# Mutating a minibinder against a MIP18 family-like protein

The target was a MIP18 family-like domain-containing protein from Sphingobacteriaceae.

Target sequence: MKIDLTKPEASDQLKAVQVLMLVMDPELGINIVDMGLIYDINLTDPSRIVVTMTLSSSYCPMGDSIVHGVEKTLQQQFPQRAIIIELVWDPIWTPDRISEEGKSLLERE

Starting binder: GSLREEAREMFEYYEEQFEKAMERYERFLRRAERRDDEYRDRLIFNLEFSMDIARESYEDFLRMYERIMEEQ

Predicted complex (target, then binder):
């Protein structure tokens, strides 16, 4: 996910990414941002945040834990915004989406 | 395999994934407790929240499995 620093919402997007790094994927044992599960965070409308995200598979037993974790974390940071999760399966997640920092973290598990 | 065998295999897989997830969450909690930055308490809260949701999901799955096995 890329952030356009020239947009007025960029500061809030950076903060959203920062707090989403507190949400851990228990299957791989790294945070969901470095895992590449977050496809988009839209804060253009000041009344809401729309998160487009995925899971490592459609049969992820811990998926509810991750999705509810995203909602909770963002609600804590942005208490005046409604948090909307758009869970998608296209494009499909693959290990190629793991960041370089994520790959480094996986080596320690 | 029979439907009963297939259901048992699915349950054993879910149980294994749940146990592994809880072990990983616990390791993350131990590391988070050692942090000294502004995110320490939020990370701890998020990890505990995730563990609670995972337990609830596992309990729901267990009830579903028991219902299936009783009907077979």
């Amino acid at each position: 996910m890329k952030i356009d620093l020239t947009k007025p919402e960029a500061s809030d997007q950076l903060k959203a990414v920062q707090v989403l790094m507190l949400v851990m994927d228990p299957e791989l044992g790294i945070n969901i941002v470095d895992m590449g599960l977050i496809y988009d965070i839209n804060l253009t409308d000041p009344s809401r945040i729309v998160v487009t995200m995925t899971l490592s598979s459609s049969y992820c037993p811990m998926g509810d834990s991750i999705v509810h974790g995203v909602e909770k974390t963002l609600q804590q940071q942005f208490p005046q915004r409604a948090i909307i999760i758009e869970l998608v399966w296209d494009p499909i997640w693959t290990p190629d989406r793991i960041s370089e920092e994520g790959k480094s973290l996986l080596e320690r598990e | 395999g029979s439907l009963r065998e297939e259901a048992r295999e699915m349950f054993e897989y879910y149980e294994e994934q749940f146990e592994k997830a809880m072990e990983r969450y616990e390791r993350f909690l131990r590391r988070a407790e050692r942090r000294d930055d502004e995110y320490r308490d939020r990370l701890i809260f998020n990890l505990e929240f995730s563990m609670d949701i995972a337990r609830e999901s596992y309990e729901d799955f267990l009830r579903m499995y028991e219902r299936i096995m009783e009907e077979q």

Every structure and outcome here reflects a computed view of the interface, not a laboratory measurement.

## 1. F28W

F28W was likely a wash. The binder's Phe28, in helix 1, lay against Met24 and Gly29 in a target loop. Tryptophan kept both and also reached the target's Asp25 and Pro26, but the broader ring brought no predicted gain. The starting design remained the parent sequence.

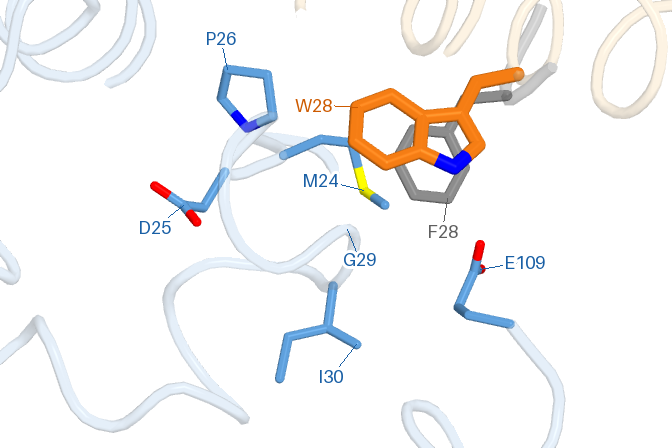
F28W beside the target's Met24, Asp25, Pro26 and Gly29, with the old side chain gray, the new one orange and target residues blue. Only one of the repeated predictions is pictured each time, with dashes for its possible hydrogen bonds; the discussion ignores those that don't recur across predictions.

## 2. A21S+Y25L+F28M+S50I

A21S+Y25L+F28M+S50I severely impaired predicted binding and was discarded. In the parent sequence, Ala21, Tyr25 and Phe28 together covered the target's Met24, Pro26, Gly29 and Met62, while Tyr25 and Ser50 hydrogen-bonded to the target's Ser65. The mutant could not be placed reliably. Removing aromatic rings may have stripped this largely nonpolar patch of its cover, but no single mutation could be blamed.

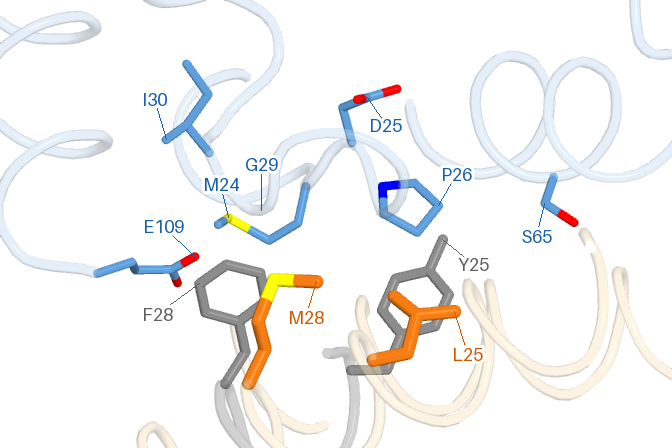
F28M and Y25L near the target's Met24, Pro26, Gly29 and Ser65.

## 3. A54Y

With A54Y, modelled binding dropped, and the mutation was not kept. The binder's Ala54, in helix 2, only grazed the target's Met62 and Ser65. Tyrosine left the complex without a dependable arrangement, suggesting too little room for a ring.

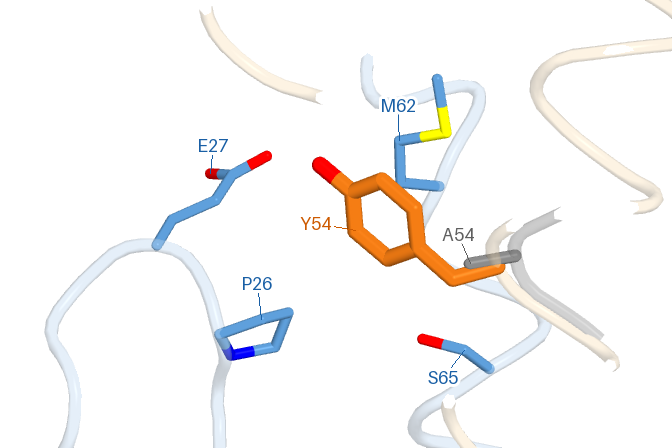
A54Y beside the target's Met62 and Ser65.

## 4. R24I

The R24I change seemed to do nothing to predicted binding, so the parent sequence stood. The binder's Arg24 rested on the target's Pro26 and hydrogen-bonded to the backbone of Pro26 and Glu27. Isoleucine kept only the packing. Those bonds may have been worth little, as is common where water competes for them.

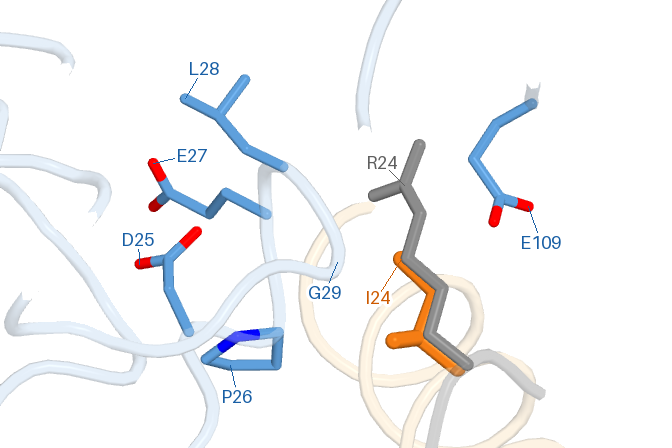
R24I near the target's Pro26 and Glu27.

## 5. S50I

With S50I, predicted affinity increased, and this mutant became the parent sequence. The binder's Ser50 had made a backbone hydrogen bond to the target's Ser65, whereas isoleucine packed against Ser65 and Gly69. Glycine leaves a hollow on a helix surface, which the branched side chain plausibly filled.

Helix 1 also shifted its contacts. The binder's Tyr25 gained packing on the target's Met24 and Met62, plus a hydrogen bond to the Met24 backbone. Meanwhile, the binder's Phe18 left Met62, and its Tyr14 and Arg24 lost bonds to the backbone of the target's Pro61 and Glu27, respectively.

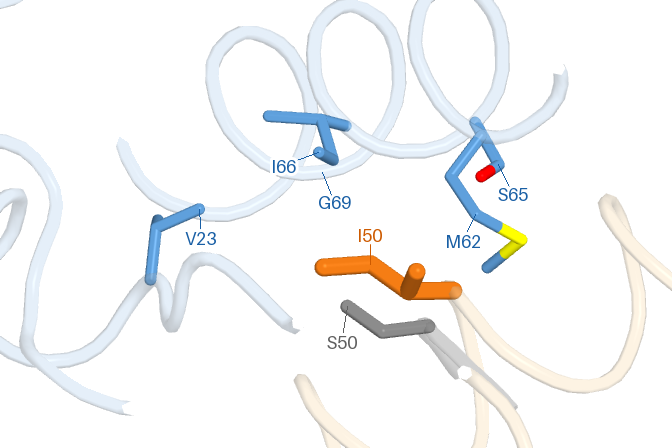
S50I beside the target's Ser65 and Gly69.

## 6. F28W

Introducing F28W into the new parent sequence sharply lowered predicted binding, and it was set aside. The binder's Phe28 still lay on the target's Met24 and Gly29, but the tryptophan mutant had no trustworthy placement. The contacts did not explain why a previously neutral mutation now hurt; its effect apparently depended on the surrounding sequence.

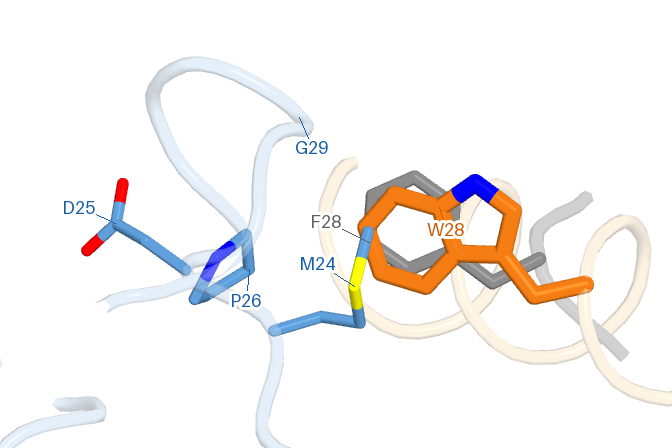
F28W near the target's Met24, Pro26 and Gly29.

## 7. R24F+Y25F+R42S+I50V

R24F+Y25F+R42S+I50V was likely a major setback and was dropped, with no reliable complex predicted. The mutations removed side chains that hydrogen-bonded to the target: Arg24 to the Leu28 backbone, Tyr25 to the Met24 backbone and Arg42 to Gln77. Valine also offered less bulk than Ile50 against the target's Ser65 and Gly69. Any of these losses could have contributed.

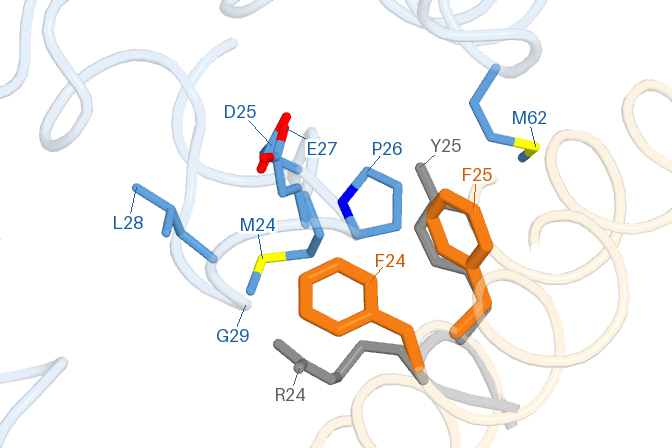
R24F and Y25F, overlaid on the parent sequence's pose, near the target's Met24, Pro26, Leu28 and Met62.

## 8. R42Q+I53V

R42Q+I53V improved predicted binding and was carried forward. The binder's Arg42 had hydrogen-bonded to the target's Gln77; glutamine bonded to Gln76 instead and packed on Leu22. Val53 preserved isoleucine's contacts with the target's Ser65 and His68.

Nearby, the binder's Leu43 reached the target's Met24, and its Asn46 traded a bond to the target's Gly69 backbone for one to the Leu22 backbone. A closer fit around Leu22 may have helped, though neither mutation was tested alone.

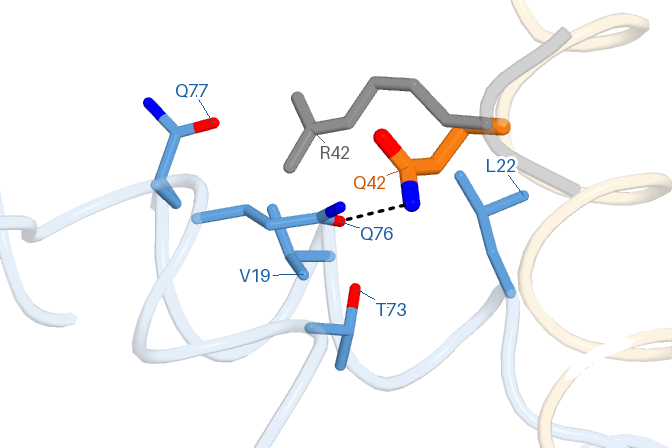
R42Q among the target's Val19, Leu22, Gln76 and Gln77.

## 9. L43V+A54I

With L43V+A54I, modelled binding fell steeply, and the parent sequence was retained. The binder's Leu43 had touched the target's Leu22 and Met24, and its Ala54 had touched Met62. The mutant's position was uncertain. Valine may have been too short, or isoleucine too bulky, as tyrosine had seemed at position 54. Both also favor helices less than the residues they replaced.

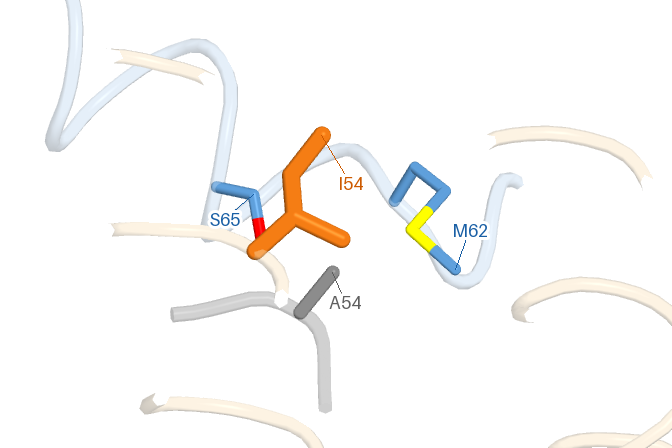
A54I beside the target's Met62 and Ser65.

## 10. Y25D

The Y25D change seemed to hurt predicted binding badly and was rejected. The binder's Tyr25 had spanned the target's Met24, Pro26 and Met62 while bonding to the Met24 backbone. Aspartate gave no convincing complex, probably because it removed the ring and put a short, charged group against nonpolar side chains.

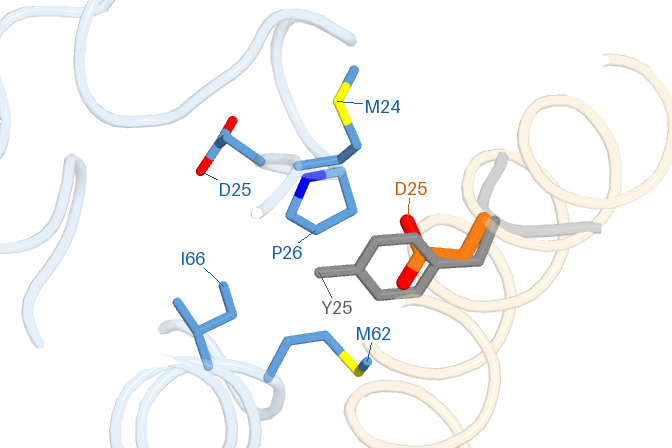
Y25D, overlaid on the parent sequence's pose, near the target's Met24, Pro26 and Met62.

## 11. S57N

With S57N, affinity was expected to increase, and the mutation joined the parent sequence. The binder's Ser57 had scarcely reached the target's Asp64. Asparagine formed a hydrogen bond with it, presumably because the longer side chain brought an amide donor within range of the carboxylate.

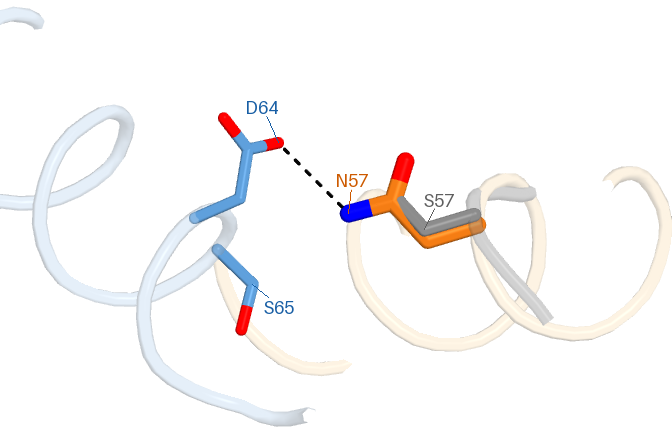
S57N beside the target's Asp64 and Ser65.

## 12. A21S+F28W+R34E+N46S

Introducing A21S+F28W+R34E+N46S greatly lowered predicted binding, leaving the parent sequence unchanged and the mutant without a credible placement. The binder's Ala21 had packed on the target's Pro26 and Met62, its Phe28 on Met24 and Gly29, and its Asn46 had bonded to Thr73 and the Leu22 backbone. The binder's Arg34 had no lasting contact. A21S had now appeared in two poor mutants, hinting that a hydroxyl was unwelcome in that nonpolar spot, but it was never isolated.

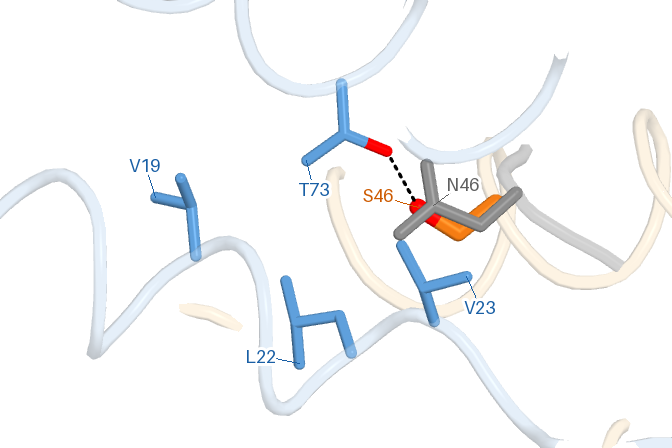
N46S near the target's Leu22, Val23 and Thr73.

## 13. D36R

D36R was likely a large setback and was not kept. The binder's Asp36 sat in the loop between its helices without a steady target contact, so the contacts could not explain why the predicted complex became unreliable. Aspartate often stabilizes turns and helix starts, so an effect on the binder's own shape was one possibility.

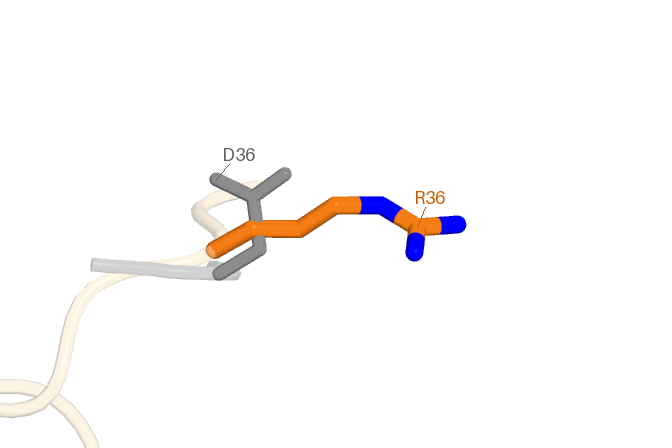
D36R, overlaid on the parent sequence's pose, with no target residue near enough to draw.

## 14. Q42W+N46R

Q42W+N46R strongly impaired predicted binding and was discarded. The binder's Gln42 and Asn46, a helical turn apart, had fitted against the target's Leu22, Thr73 and Gln76. No dependable complex emerged, perhaps because enlarging both overfilled the space between the target's helices.

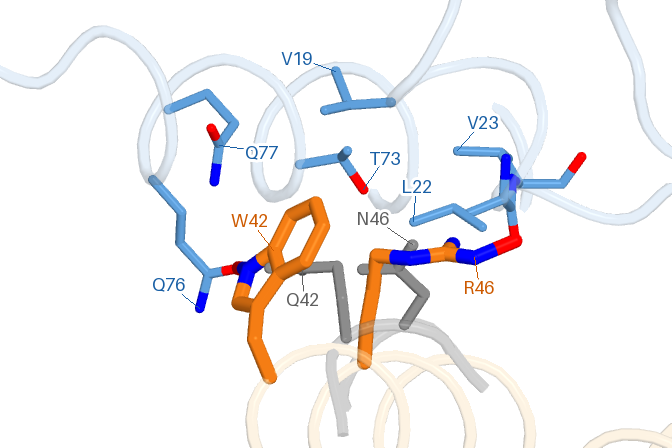
N46R and Q42W among the target's Val19, Leu22, Thr73 and Gln76.

## 15. F49L

With F49L, modelled binding dropped sharply, so phenylalanine stayed. The binder's Phe49 had covered the target's His68, Gly69 and Lys72. Leucine kept His68 and Lys72 but missed Gly69, and the binder's Phe45 also lost Lys72. A flat ring probably covered the surface over this glycine in a way leucine could not.

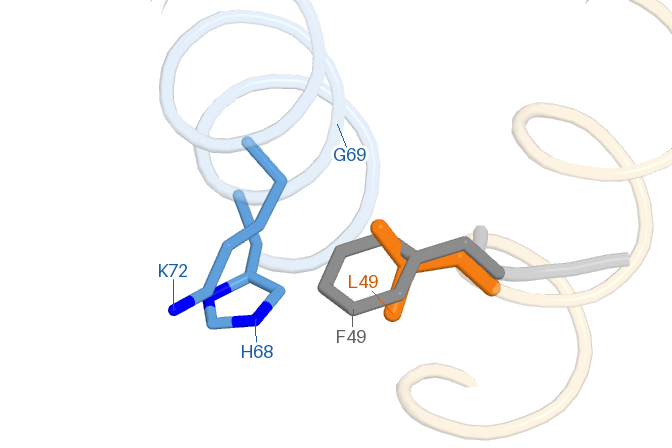
F49L against the target's His68, Gly69 and Lys72.

## 16. Q17K+F28W+Q42L+N46S

The Q17K+F28W+Q42L+N46S change seemed to help predicted binding and was adopted. The binder's Lys17 kept glutamine's contact with the target's Pro61 and added a salt bridge to Glu27. Its Trp28 added the target's Pro26 to Met24 and Gly29.

The binder's Leu42 gave up the hydrogen bond to the target's Gln76 but nestled among Val19, Leu22, Thr73, Gln76 and Gln77. Its Ser46 still bonded to the Leu22 backbone and touched Thr73, though without asparagine's bond to that threonine. Elsewhere, the binder's Tyr13 gained the target's Pro61, while its Leu43 lost Met24 and its Val53 lost His68.

The salt bridge and wider leucine packing were plausible contributors, but neither was isolated. F28W and N46S had also appeared in mutant 12, made from the same parent sequence, so their partners evidently mattered.

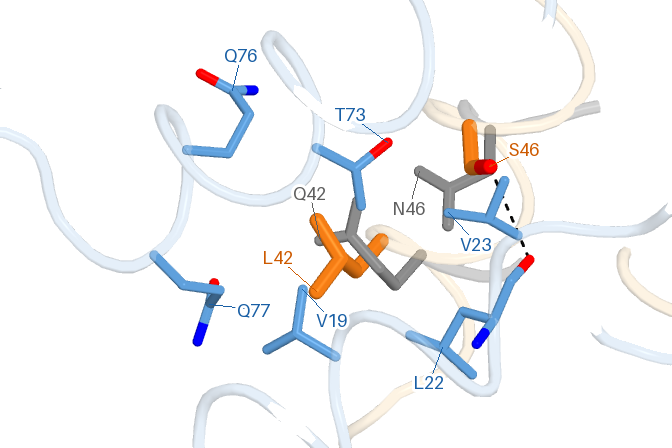
Q42L and N46S among the target's Val19, Leu22, Thr73, Gln76 and Gln77.

## The final design

Mutant 16 was the best overall, with a confidently modelled interface and far better predicted binding than the starting design. It carried Q17K+F28W+R42L+N46S+S50I+I53V+S57N.

Final binder: GSLREEAREMFEYYEEKFEKAMERYERWLRRAERRDDEYRDLLIFSLEFIMDVARENYEDFLRMYERIMEEQ

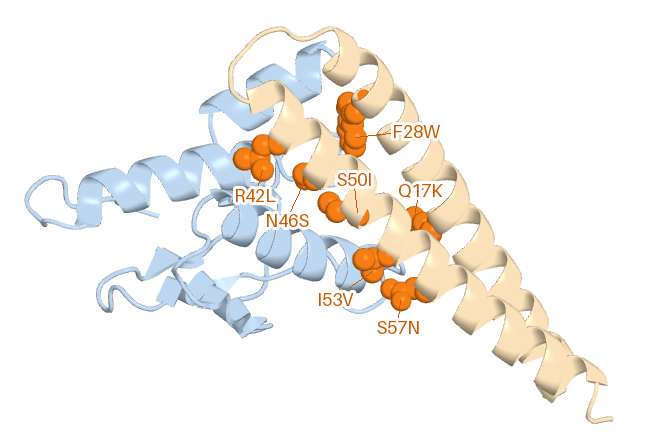
The final complex, with the target pale blue, the binder pale orange and side chains that differ from the start as orange spheres.

## What the predictions favored

On binder helix 1, the predictions favored covering the target's Met24, Pro26 and Met62 with Tyr25, backed by a small Ala21 and an aromatic residue at 28. Tryptophan there depended on context, and position 24 tolerated isoleucine in the starting design.

On helix 2, single mutations supported phenylalanine at 49 and isoleucine at 50 over the target's Gly69, a small residue at 54 beside Met62, and asparagine at 57 for Asp64. Support came only from combined mutations for Leu42 and Ser46 around the target's Leu22, and for helix 1's Lys17 opposite Glu27.

The predictions disfavored aspartate at binder position 25, leucine at 49, bulk at 54, enlarging 42 and 46 together, and arginine in place of the loop's Asp36, even though that residue made no steady contact with the target.